How can a small protein grip a surface where a few nonpolar side chains lie among many charged and polar ones? It has to cover the greasy spots while giving each polar group it buries a substitute for water. That is the problem at this largely helical site on a GntR-family transcriptional regulator from Pseudomonadota.

Target sequence: MRAAGLEGYLDDDKPTAKKSGDNLAQAVATSLEEDIVFGRLHPRERLVEEDLTERYQVKRHIIRQALVILERLGLVERIPNRGAVVRLYSVDEVEQINDVRELLESHAAELIPLPLDDADIELLESIQQRHAEAVEAGDQRQVFRTNLAFHSTLFSLCGNQALVEAIKDFAQKSHAYRSIFVNDKAYLQWAANAHKAIVDALKNQDRPALVELCRDHLAPAKNRYIETYRSRFSG

Starting binder, 71 residues: MKREDVLKAVEEVAKRHGDPDLADYAKFFRETLFKNLEEVDDETIRVAIFIIREKVGKERADEVEELIKKA

Modelled complex:
């Protein structure tokens, strides 16, 4: 799971109590992000400050800080002094995010040096296998974590740190609408097969296949979102 | 309480049961909830246990809590 992007800007002289409070707010925010990503909190659902304070057993200002973090991540829209509402992304917003992701990720695939070291291929293959096992087991947390690990490891090999950071930022934006397919077995099996195809392309030094796989792997999730959105929210 | 004692308790329960989700939460706690802390207070420990209970399960959270009490 990814922090709000405020990592690295710290006041090193702050008292331990204040560092603990910032840590608490970040942990609560990440816990709530997981609930949104896995569909335990639905689009348009209200997050009431008093309920969250009671649920997490923390002071109200910790909850307010957590909601600020979630708003910055694009996951909620804050309601002053009342809490927040889980965002519902429009079809246009999802299409625009995916257009940028296709551009960035296909370019990273062009830059990955081929052949890769055997160690890099073995690492990617091990992650791909754990992802496939998680899909078979229906283990939502491991599916999410191994999917992130596979893509993060893969694109980190492109040799352009600014591109890696941009890819991570836009992948994070897509978490806001991931819950639509968290229980979609057909999509998840397709994704597992796509990871295996990417590993095979790397082993075969097949740059054209690698680039096409990385570009095209985003469309099925987008299409499932559009279908679900039209059936649930627009009638 | 030393954060490493809390983390060891979480890691031991994860290893005992082969629970990769709980192992991931040990890493998550080290990098977020316990970040830049050598010792953790009761409130921080309570939040860690609550997160384990909600995200992993009651049985795992209870085992971790018992190990922490013994430390």
């Amino acid at each position: 799971m990814r922090a709000a992007g405020l990592e690295g800007y710290l006041d090193d002289d702050k008292p331990t109590a204040k560092k603990s409070g910032d840590n608490l707010a970040q942990a609560v925010a990440t816990s709530l992000e997981e609930d949104i990503v896995f569909g335990r909190l639905h689009p348009r659902e209200r997050l009431v400050e008093e309920d969250l304070t009671e649920r997490y057993q923390v002071k109200r200002h910790i909850i307010r800080q957590a909601l600020v973090i979630l708003e910055r991540l694009g996951l909620v829209e804050r309601i002053p002094n009342r809490g927040a509402v889980v965002r519902l992304y429009s079809v246009d917003e999802v299409e625009q995010i995916n257009d940028v992701r296709e551009l960035l990720e296909s370019h990273a695939a062009e830059l990955i040096p081929l052949p890769l070291d055997d160690a890099d291929i073995e690492l990617l293959e091990s992650i791909q296998q754990r992802h496939a096992e998680a899909v078979e087991a229906g283990d939502q947390r491991q599916v999410f974590r191994t999917n992130l690990a596979f893509h993060s490891t893969l694109f980190s090999l492109c040799g352009n740190q600014a591109l890696v950071e941009a890819i991570k930022d836009f992948a994070q934006k897509s978490h806001a609408y991931r819950s639509i397919f968290v229980n979609d077995k057909a999509y998840l099996q397709w994704a597992a097969n796509a990871h295996k195809a990417i590993v095979d392309a790397l082993k075969n030094q097949d740059r054209p296949a690698l680039v096409e796989l990385c570009r095209d792997h985003l469309a099925p999730a987008k299409n499932r979102y559009i279908e679900t959105y039209r059936s649930r929210f627009s009638g | 309480m030393k954060r490493e004692d809390v983390l060891k308790a979480v890691e031991e329960v994860a290893k005992r049961h082969g629970d990769p989700d709980l192992a991931d939460y040990a890493k998550f706690f080290r990098e977020t909830l316990f970040k830049n802390l050598e010792e953790v207070d009761d409130e921080t420990i309570r939040v860690a246990i609550f997160i384990i209970r909600e995200k992993v399960g009651k049985e795992r959270a209870d085992e971790v809590e018992e190990l922490i009490k013994k430390a």

All structures and outcomes here come from computation, and none has been measured in an experiment. Each round makes one mutation in the template, meaning the best design so far.

## Round 1: E38D

Problem: Binder Glu38 lies in a loop and has no steady contact with the target. Is E38D expected to increase affinity?

Solution: No change is expected, and the template stays. Asp38 finds no partner either, so keeping the charge on a shorter side chain probably matters little. Binder Arg46 loses its hydrogen bond to the backbone of target Gln57, at no evident cost.

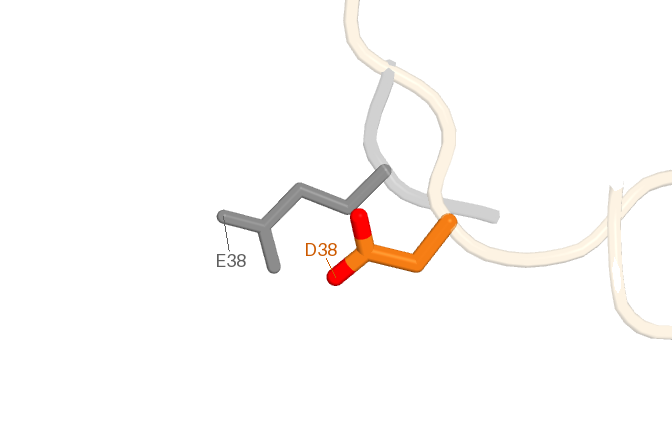
E38D, with the old side chain gray and the new one orange; target residues, blue in close-ups, are too distant to appear here. Each close-up shows one of several predicted models, with close polar atoms joined by dashes; the text counts only contacts that most of the models share.

## Round 2: E43K

Problem: Binder Glu43, in helix 3, rests against target Leu24. Does E43K strengthen the predicted hold?

Solution: No, predicted binding stays roughly where it was, and the mutation is not kept. The binder docks differently, however, with Lys43 forming salt bridges to target Asp99 and Glu102. A similar outcome can hide a different interface.

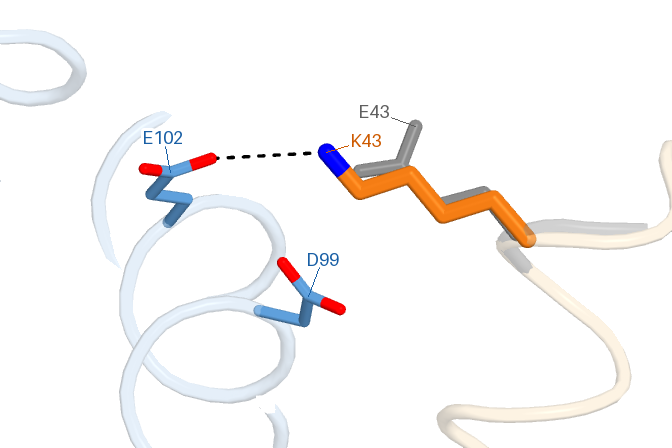
E43K in overlaid binders, with target Asp99 and Glu102.

## Round 3: V56M

Problem: Binder Val56, in helix 3, makes no lasting target contact. Would the modelled binder bind better or worse after V56M?

Solution: Far worse, by prediction. The variant cannot be placed reliably, so no contacts explain the loss. Perhaps the longer methionine disturbs the binder's own packing.

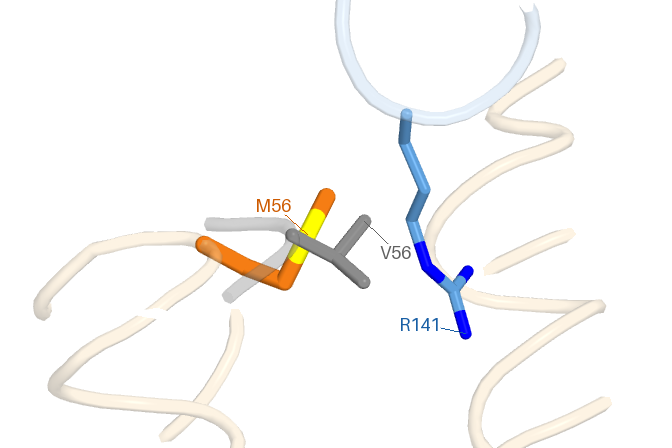
V56M, shown with target Arg141.

## Round 4: E54W

Problem: Binder Glu54, in helix 3, forms a salt bridge with target Arg55. How would E54W change computed engagement with the target?

Solution: It greatly weakens computed engagement, leaving no dependable docked structure. Tryptophan removes the negative charge and adds a bulky ring, and either could be responsible.

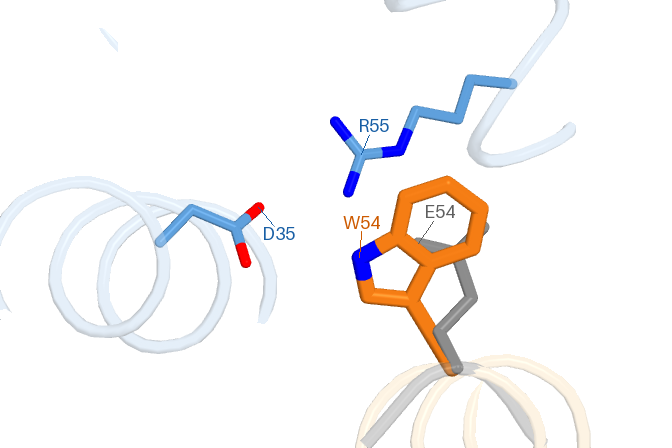
E54W in overlaid binders, with target Asp35 and Arg55.

## Round 5: K15E

Problem: Binder Lys15, in helix 1, has no regular partner on the target. True or false: the K15E variant is predicted to bind less tightly than the template.

Solution: False; predicted binding is roughly equal, and Lys15 stays. Glu15 also makes no steady contact, which probably explains why reversing the charge is tolerated.

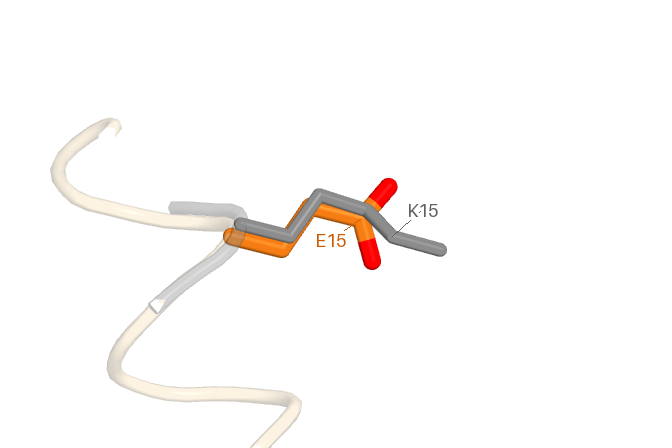
K15E, with no target residue near enough to draw.

## Round 6: F50D

Problem: Binder Phe50, in helix 3, lies against target Arg55 and Tyr56. Is predicted binding lost with F50D?

Solution: Yes, it declines sharply in the model, and the binder's placement becomes uncertain. An acid might seem a natural partner for arginine, but aspartate probably cannot replace the broad face that a ring offers these two residues.

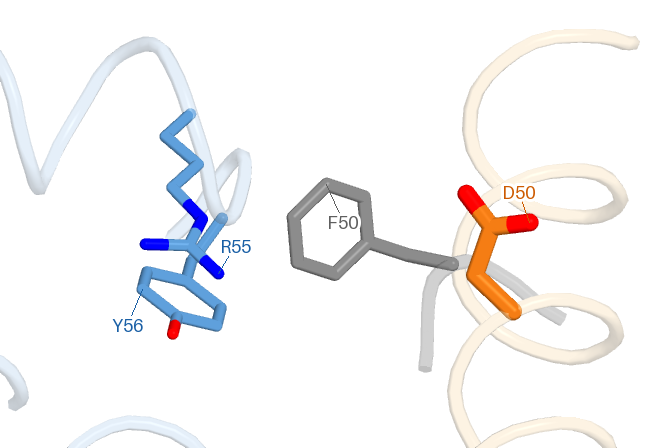
F50D beside target Arg55 and Tyr56.

## Round 7: L37V

Problem: Leu37, in a binder loop, only grazes target Lys19, Ser20 and Asn23. Is L37V expected to increase affinity?

Solution: No; a decrease is expected. No trustworthy arrangement of the complex emerges. Valine is shorter and branches next to the backbone, so it may fit the loop less well despite being similarly nonpolar.

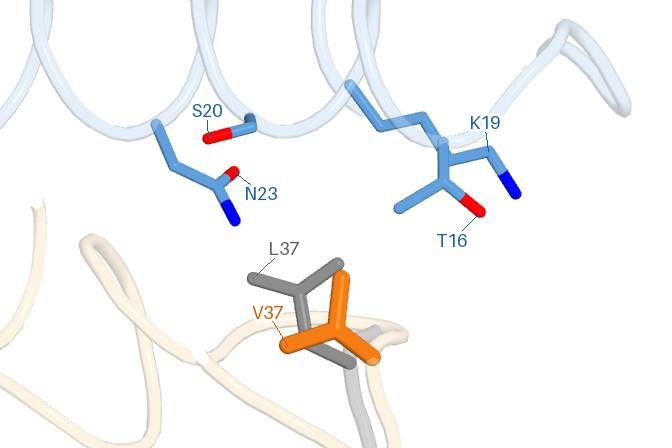
L37V with target Thr16, Lys19, Ser20 and Asn23.

## Round 8: F50R

Problem: The template still sets Phe50 against target Arg55 and Tyr56. Does F50R strengthen the modelled hold?

Solution: No, modelled binding gets weaker, and the docking is unreliable. Arginine would bring positive charge near target Arg55. Since both an acid and a base fare poorly here, though, the missing aromatic ring is the likelier shared cause.

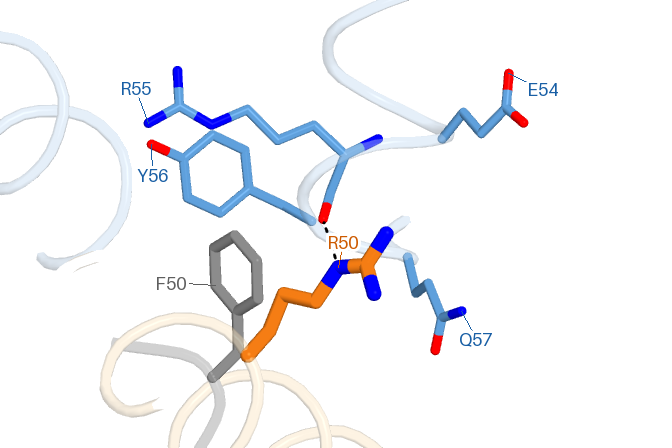
F50R with target Glu54, Arg55, Tyr56 and Gln57.

## Round 9: D41G

Problem: Binder Asp41, a loop residue, brushes target Ser20. Would predicted binding be better or worse after D41G?

Solution: Much worse, the prediction says, with no well-defined position for the binder. So light a contact hardly explains that. Glycine may loosen the loop leading into helix 3.

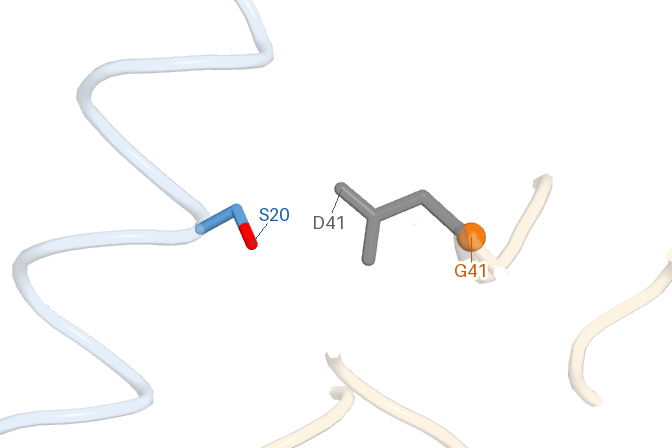
D41G in overlaid binders, with target Ser20.

## Round 10: E54D

Problem: Binder Glu54 pairs with the positive charge of target Arg55. How would E54D change modelled engagement?

Solution: It strengthens modelled engagement, and this variant becomes the template. Asp54 keeps the salt bridge, although it also sits near the like charge of target Asp35. The contacts alone do not explain the gain; a shorter acid may give up less freedom of motion when it pairs.

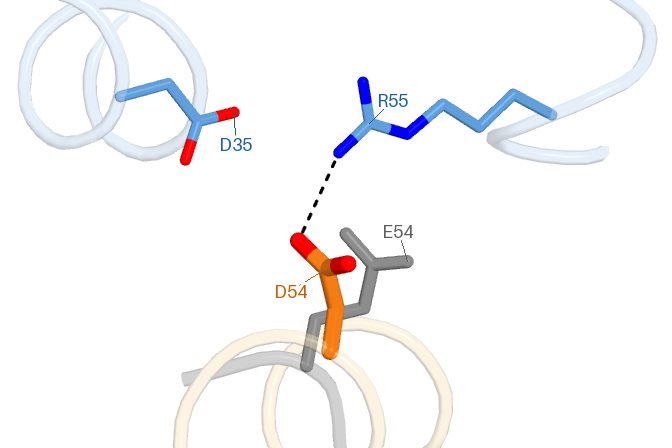
E54D with target Asp35 and Arg55.

## Round 11: L37I

Problem: In the new template, binder Leu37 nestles against target Thr16 and Ser20. True or false: the L37I variant is expected to bind less tightly.

Solution: True, weaker binding is expected. Ile37 gives up that packing and merely skims target Asn23. Isoleucine, like valine, branches at its first side-chain carbon, which suggests that shape matters here beyond greasiness.

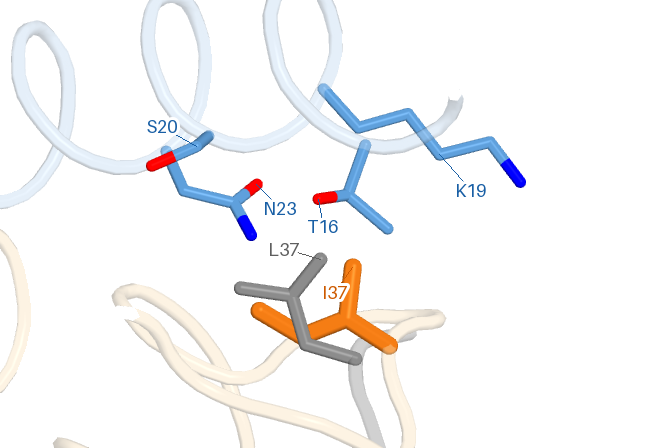
L37I with target Thr16, Lys19, Ser20 and Asn23.

## Round 12: I51H

Problem: Binder Ile51, in helix 3, makes glancing contact with target Ala27 and Ser31. Is computed binding lost with I51H?

Solution: Yes, computed binding falls steeply, and no convincing complex forms. A polar ring may fit badly in a sheltered space between the binder's core and the target.

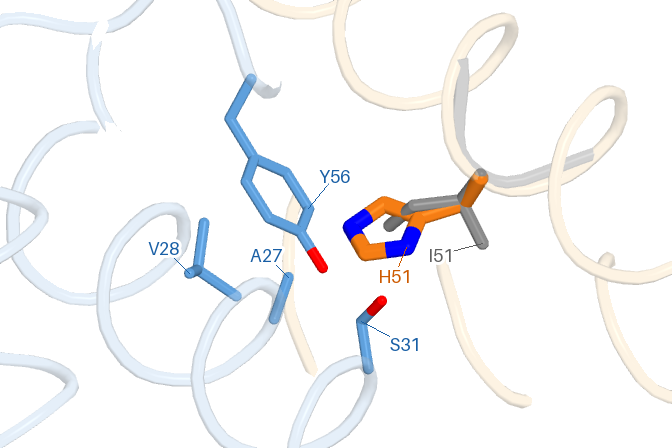
I51H in overlaid binders, with target Ala27, Val28, Ser31 and Tyr56.

## Round 13: T32I

Problem: Binder Thr32, in helix 2, leans on target Gln26 and makes a backbone hydrogen bond to target Asn23. Is T32I expected to increase affinity?

Solution: Yes, a large increase is expected, and T32I joins E54D in the template. Ile32 still meets target Gln26, but the hydrogen bond disappears, as does the packing of binder Leu37 against target Ser20. These changes do not account for the gain. Possibly a larger, nonpolar side chain covers the glutamine's methylene groups better.

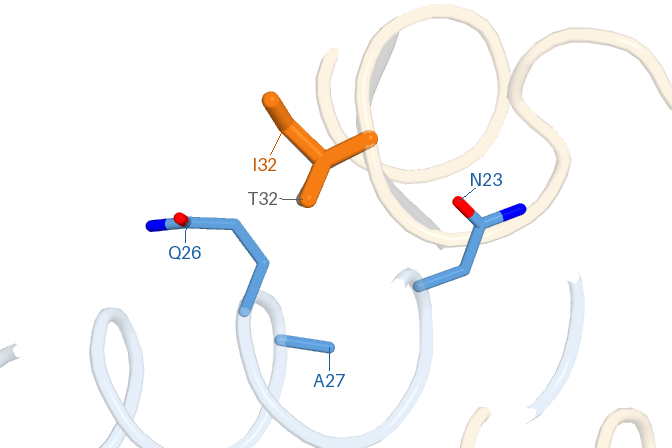
T32I with target Asn23, Gln26 and Ala27.

## Round 14: D24S

Problem: Binder Asp24, in helix 2, hydrogen-bonds to target Gln142 and lies against target Arg145 in a salt bridge. Does D24S strengthen the predicted hold?

Solution: No, predicted binding gets weaker. Ser24 trades those contacts for a hydrogen bond to target Arg141. Binder Pro20 also parts from target Gln142, while binder Ile32 gains contact with target Ala27. A neutral hydroxyl probably cannot make up for the lost charge pair.

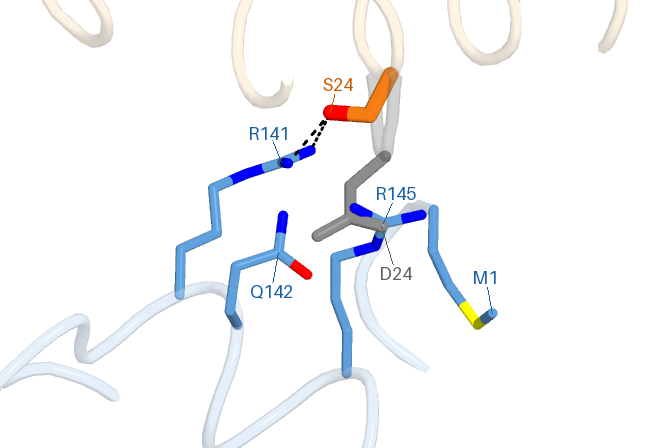
D24S with target Met1, Arg141, Gln142 and Arg145.

## Round 15: A48F

Problem: Binder Ala48, in helix 3, has no consistent target contact. Would the modelled binder bind better or worse after A48F?

Solution: Worse, according to the model. Phe48 gains no steady contact, and binder Leu33 loses its packing against target Ala27. The large ring may crowd the binder's helices and alter the interface indirectly.

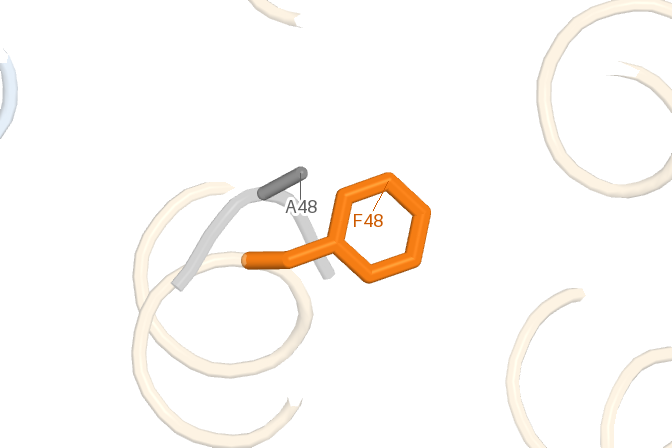
A48F, with no target residue within drawing distance.

## Round 16: L33A

Problem: Binder Leu33, in helix 2, covers target Leu24 and Ala27, and its backbone hydrogen-bonds to target Asn23. How would L33A change predicted engagement?

Solution: It weakens predicted engagement severely. Ala33 keeps the hydrogen bond but loses the packing, and the binder shifts. Binder Tyr25 lets go of target Arg141, and binder Lys35 loses its backbone bond to target Asn23. New contacts, from binder Phe28 to target Gln26 and binder Ile51 to target Ala27 and Ser31, do not compensate. Leucine likely anchors the binder on this nonpolar patch.

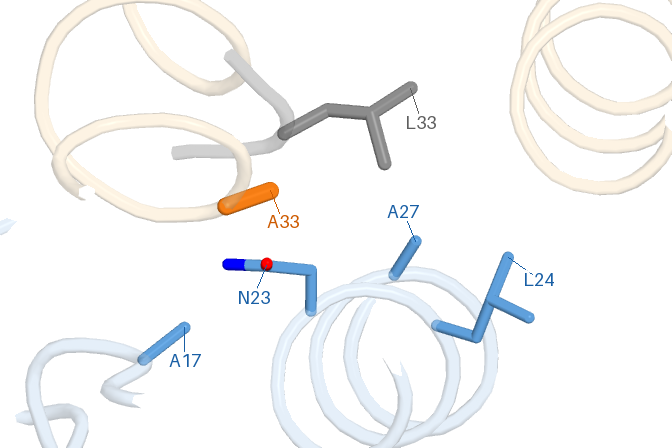
L33A with target Ala17, Asn23, Leu24 and Ala27.

## What the predictions favor

The best design overall is E54D+T32I, which has a confidently modelled interface and is predicted to bind far better than the starting binder.

Final sequence: MKREDVLKAVEEVAKRHGDPDLADYAKFFREILFKNLEEVDDETIRVAIFIIRDKVGKERADEVEELIKKA

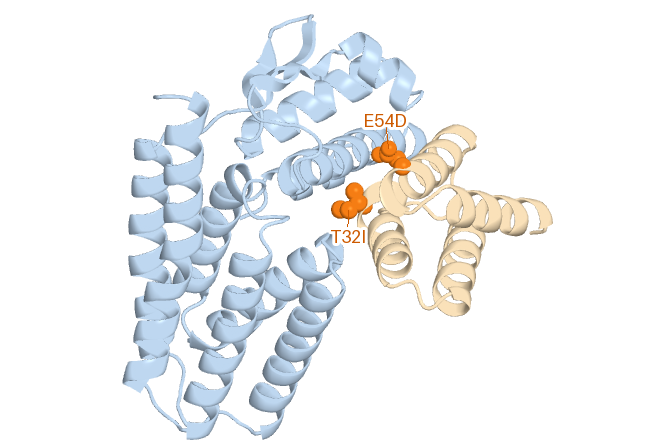
The final complex, with the target pale blue, the binder pale orange, and binder Ile32 and Asp54 as orange spheres.

The predictions favor a nonpolar center built from binder helices 2 and 3: leucine at 33 over target Leu24 and Ala27, isoleucine at 32 against target Gln26, an aromatic ring at 50 against target Arg55 and Tyr56, and isoleucine beside it at 51. Around that center, they favor short acids facing arginines, with binder Asp24 at target Arg145 and binder Asp54 at target Arg55. Binder Tyr25, Phe28 and Lys55 also contact the target, but no mutation tests them.

The predictions argue against trimming the binder's Leu33, putting charge at 50 or histidine at 51, and removing either acid. They also discourage changes that probably disturb the binder's supporting structure: larger side chains at 48 or 56, glycine at 41, and valine or isoleucine in place of Leu37.